User: What surface does this nanobody cover on its target, a response regulator transcription factor from Acidicapsa?

Target: MHWKLREVTARIGVVSREPIRLAGLETVFEKIPSIELVNATLHELLADSSLGYIILDLSDHDGWIDMQQMVRSMRPDIRQIVLGPGVGDEMILRSIMAGARAFLHSSSGAFAVRRAVESVIQGTIWAPRRVLSLLADKYLNQQQLATSPATPLSPREKQVLDLIMTARSNREIADELGIEERTVKAYVASLLRKTGAENRVSLSIQKMQESMRSQRAVSGWNSAISNAPWETP

Starting nanobody: EVQLQASGGGLVQAGGSLRLSCAASRSILNIEVNGWYRQAPGKQRELVASIFDDGFLFYPDSVKGRFAISRDNAENTVYLQMNSLKPEDTAVYYCNTLTKSLRMFWGQGTQVTVSS

Advisor: It covers a largely helical patch, where the target's greasy L42, M67, M70 and M74 lie among the polar H43, D66 and S73. Numbering runs sequentially along each chain, without an antibody scheme. All structures and binding outcomes here are predictions, with no measured affinities behind them.

User: The first step is F58V, in the binder's CDR2. What happens?

Advisor: Predicted affinity decreases sharply. F58 rests against the target's M74, and with valine no reliable pose emerges. The short side chain probably cannot replace the ring's reach. The starting design remains the reference, our best so far.

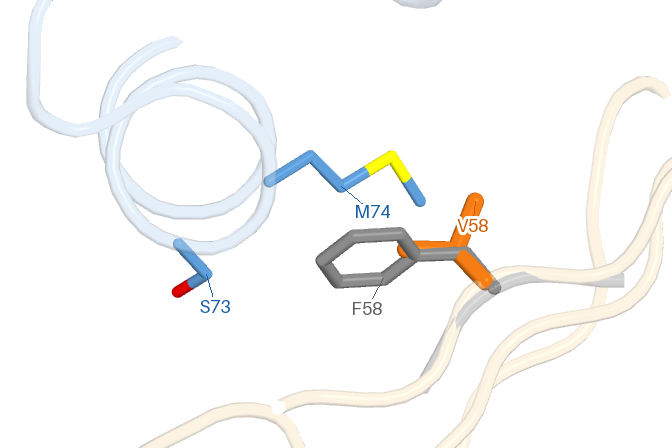
F58V overlaid on the earlier pose near S73 and M74, with the old side chain gray, the new one orange and target residues blue. Here and below, any dashes link polar atoms that lie close in one sampled model; some don't hold up in repeat predictions, and the text doesn't count them.

User: What about V33L, in CDR1?

Advisor: Predicted affinity increases, making this the new reference. Valine only grazes the target's M74, whereas leucine settles against M70. Its extra length likely brings nonpolar surface within reach of that methionine.

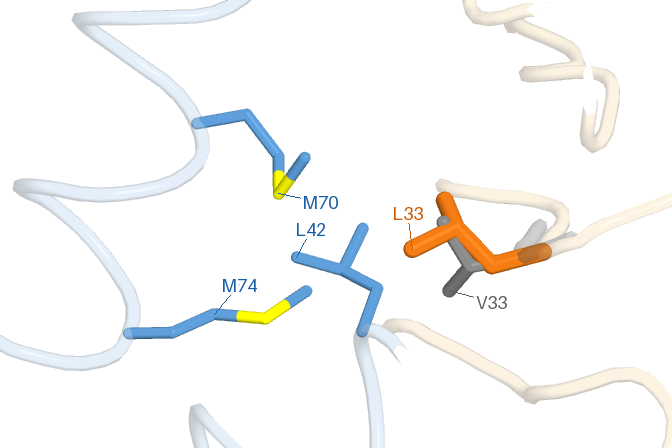
V33L with the target's L42, M70 and M74.

User: And F56M in CDR2 together with R103N in CDR3?

Advisor: The pair brings a large decrease in predicted affinity and is dropped. Methionine, like phenylalanine, lies against the target's H43. Position 103 trades a glancing touch on H61 for a hydrogen bond to R17, and the binder's E32 gains one to the H43 backbone. Losing a ring beside histidine may be costly, but the contacts offer no clear explanation, and neither swap is tested alone.

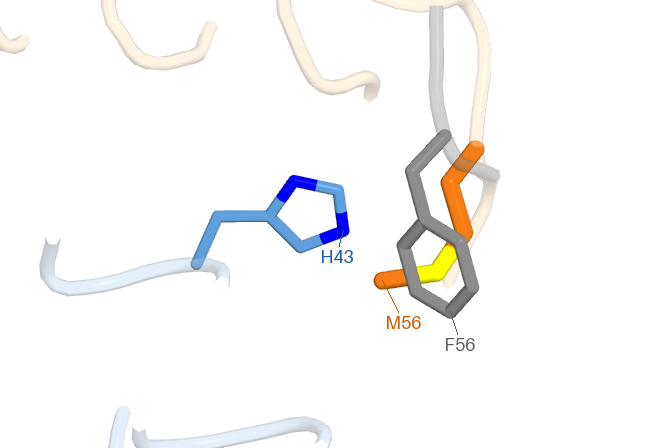
F56M beside the target's H43.

User: How does L33W fare?

Advisor: Predicted affinity decreases, so leucine stays. Tryptophan still meets the target's M70. Elsewhere, the binder's L102 picks up H61, while S101 loses its backbone hydrogen bond to R17. Perhaps the bulky ring disturbs CDR3, making leucine a better fit than either the smaller or the larger residue.

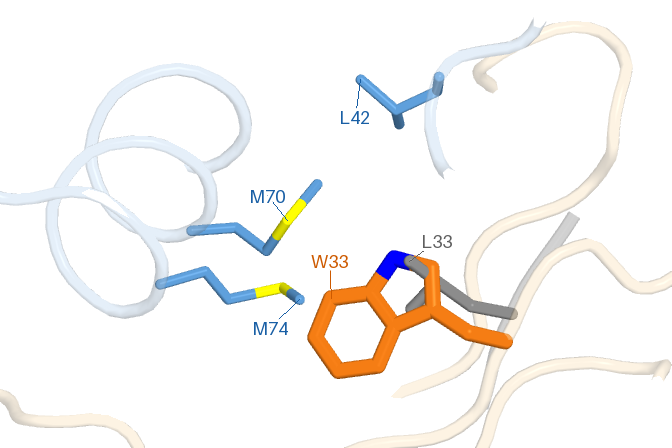
L33W with the target's L42, M70 and M74.

User: What does F52M do in CDR2?

Advisor: It causes a steep decrease in predicted affinity and is discarded. F52 spans the target's H43 and M74, and the methionine variant has no dependable pose. A flat, rigid ring seems to give support that a flexible chain cannot.

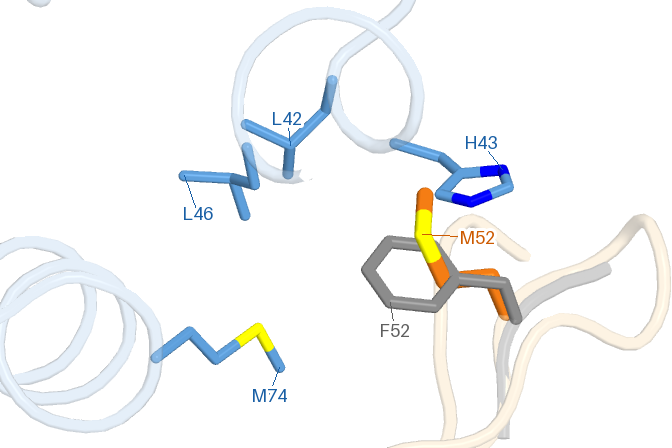
F52M overlaid on the earlier pose, with the target's L42, H43, L46 and M74.

User: And S101Y, in CDR3?

Advisor: Predicted affinity is essentially unchanged, as is the reference. Serine's backbone hydrogen bond to the target's R17 gives way to a faint touch from tyrosine, suggesting that this bond is dispensable.

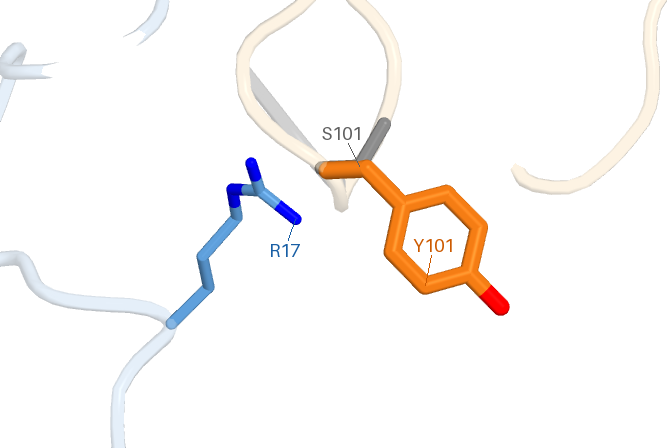
S101Y beside the target's R17.

User: What comes of combining F58W and S101D?

Advisor: An increase in predicted affinity, and both swaps enter the reference. Tryptophan keeps the contact with the target's M74 and extends to S73. Aspartate lies against R17 in place of serine's backbone hydrogen bond. A broader ring and a negative charge near arginine could each help, so the credit cannot be divided.

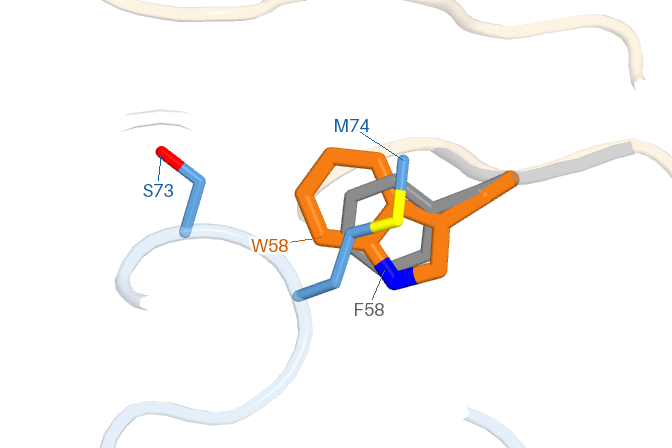
F58W near the target's S73 and M74, with the old binder overlaid on the new pose.

User: What if W58Y follows?

Advisor: Predicted affinity decreases greatly, and tryptophan is retained. Tyrosine holds on to the target's M74 but loses S73. Phenylalanine also lacks that contact, so the hydroxyl may add a penalty of its own. Taken with valine, this suggests a preference for a broad, mostly nonpolar ring.

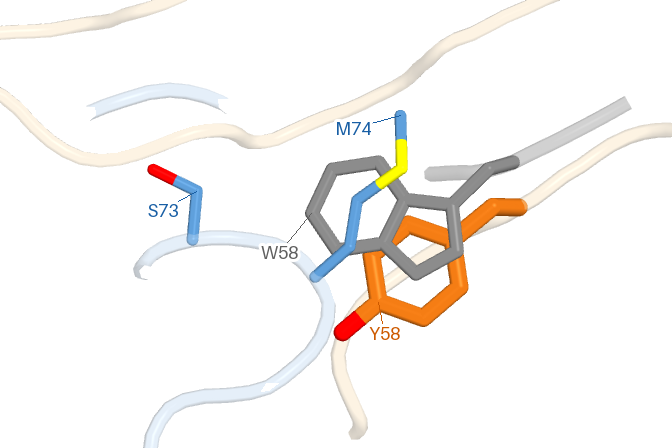
W58Y with the target's S73 and M74.

User: How about E32G, in CDR1, with D101L?

Advisor: Predicted affinity shows a large decrease, so neither is kept. Glycine gives up glutamate's contact with the target's L42, leucine only brushes R17, and the binder shifts. The lost packing, a looser loop or the removal of negative charges could be responsible.

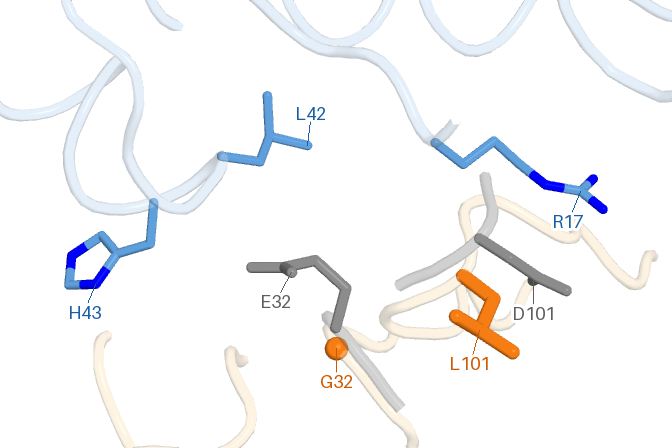
D101L and E32G with the target's R17, L42 and H43.

User: And E32Y with D101N?

Advisor: Here predicted affinity decreases steeply, leaving the reference in place. E32 and D101 sit against the target's L42 and R17 respectively, but the variant has no trustworthy pose. Since position 101 earlier accepts both serine and tyrosine, suspicion falls on losing E32, though no step isolates it.

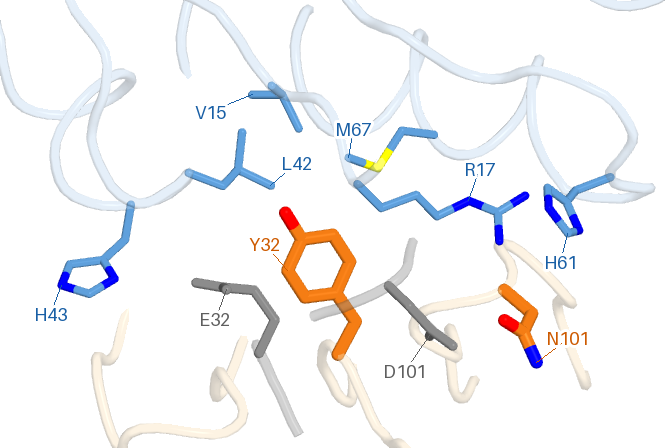
E32Y and D101N with the target's V15, R17, L42, H43, H61 and M67.

User: What happens with L102V, in CDR3?

Advisor: Predicted affinity decreases, and leucine remains. It reaches V15 on a target strand, while valine meets M67 instead, in a shifted pose. The shorter side chain probably falls short of that nonpolar spot.

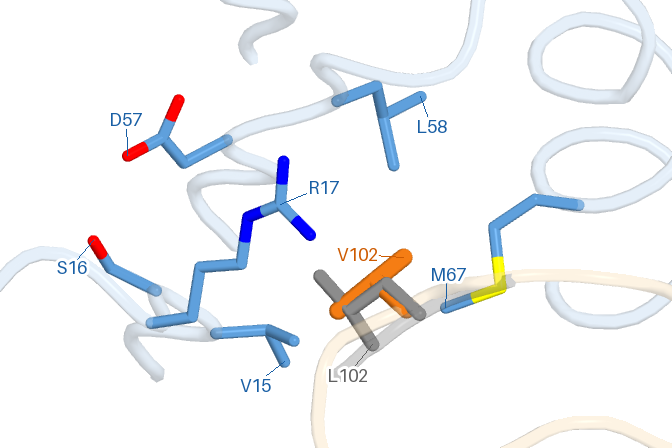
L102V with the target's V15, S16, R17, D57, L58 and M67.

User: And M104F, in the same loop?

Advisor: With this swap predicted affinity increases, and it joins the reference. Methionine lies against the target's D66; phenylalanine adds G63 and M67 as the pose adjusts. Glycine's lack of a side chain plausibly lets the ring come close, with methionine as a greasy neighbor.

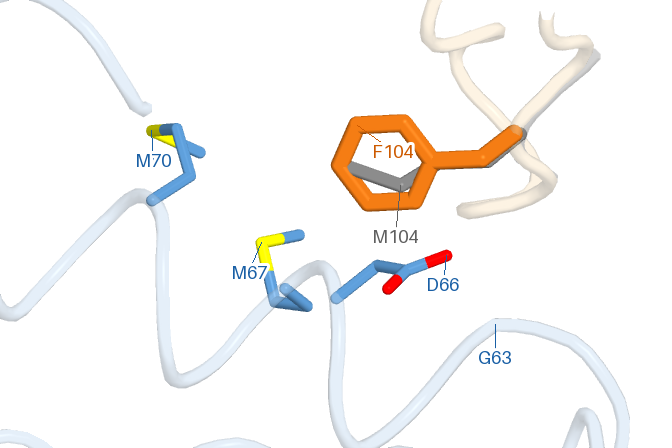
M104F with the target's G63, D66, M67 and M70.

User: What does N30R do in CDR1?

Advisor: Predicted affinity holds about level, so it is not adopted. The pose moves, but neither residue makes lasting contact with the target, which may be why the added charge matters little.

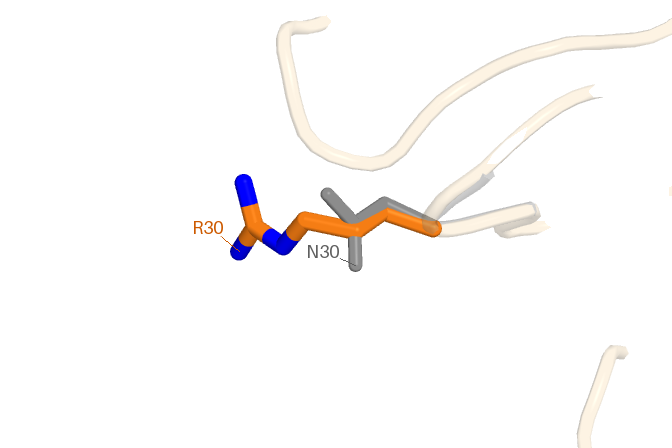
N30R, with the old binder overlaid on the new pose and no target residue close enough to draw.

User: And T99D, in CDR3?

Advisor: There is no appreciable change in predicted affinity, and threonine stays. Neither side chain engages the target consistently, although the pose shifts. The new charge apparently finds no partner.

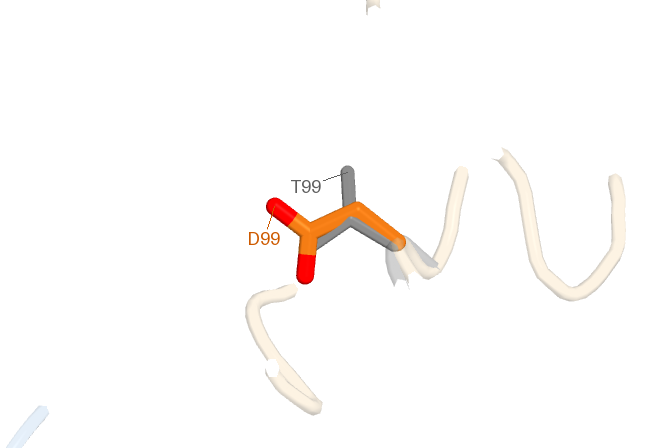
T99D, with the old binder overlaid on the new pose and no target residue near enough to show.

User: Which design is best overall?

Advisor: The one carrying V33L, F58W, S101D and M104F. Its modelled interface is confident, and its predicted affinity is far above the start.

Final nanobody: EVQLQASGGGLVQAGGSLRLSCAASRSILNIELNGWYRQAPGKQRELVASIFDDGFLWYPDSVKGRFAISRDNAENTVYLQMNSLKPEDTAVYYCNTLTKDLRFFWGQGTQVTVSS

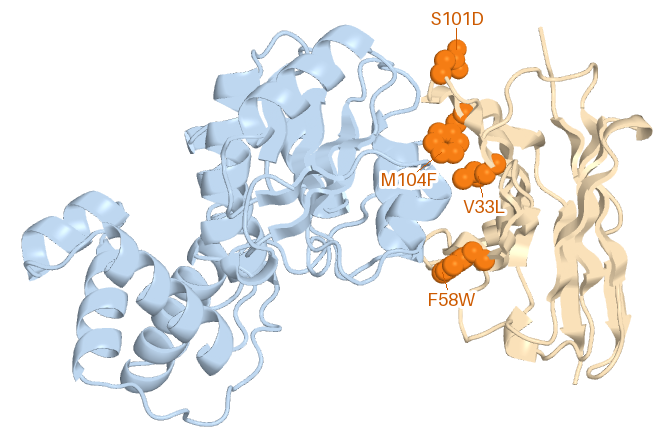
The final complex, with the target pale blue, the binder pale orange and side chains differing from the start as orange spheres.

User: So what does this target want from a binder?

Advisor: The predictions favor well-fitted nonpolar side chains with polar support. In the binder, that means phenylalanine at 52 against the target's L42, H43, L46 and M74, tryptophan at 58 over S73 and M74, and phenylalanine at 104 against G63, D66 and M67. Leucine suits 33, facing M70, and 102, facing V15. The binder's E32, F56 and D101 are worth keeping, though the evidence comes from paired swaps.

Several binder positions never varied also carry the modelled interface. L47 and L98 cover the methionine patch, D54 hydrogen-bonds to H43, R45 forms a salt bridge with D66 and a hydrogen bond to Q69, and W106 hydrogen-bonds to D66.

Adding charge at 30 or 99 offers no predicted gain. The predictions argue against methionine at 52, valine or tyrosine at 58, tryptophan at 33 and valine at 102.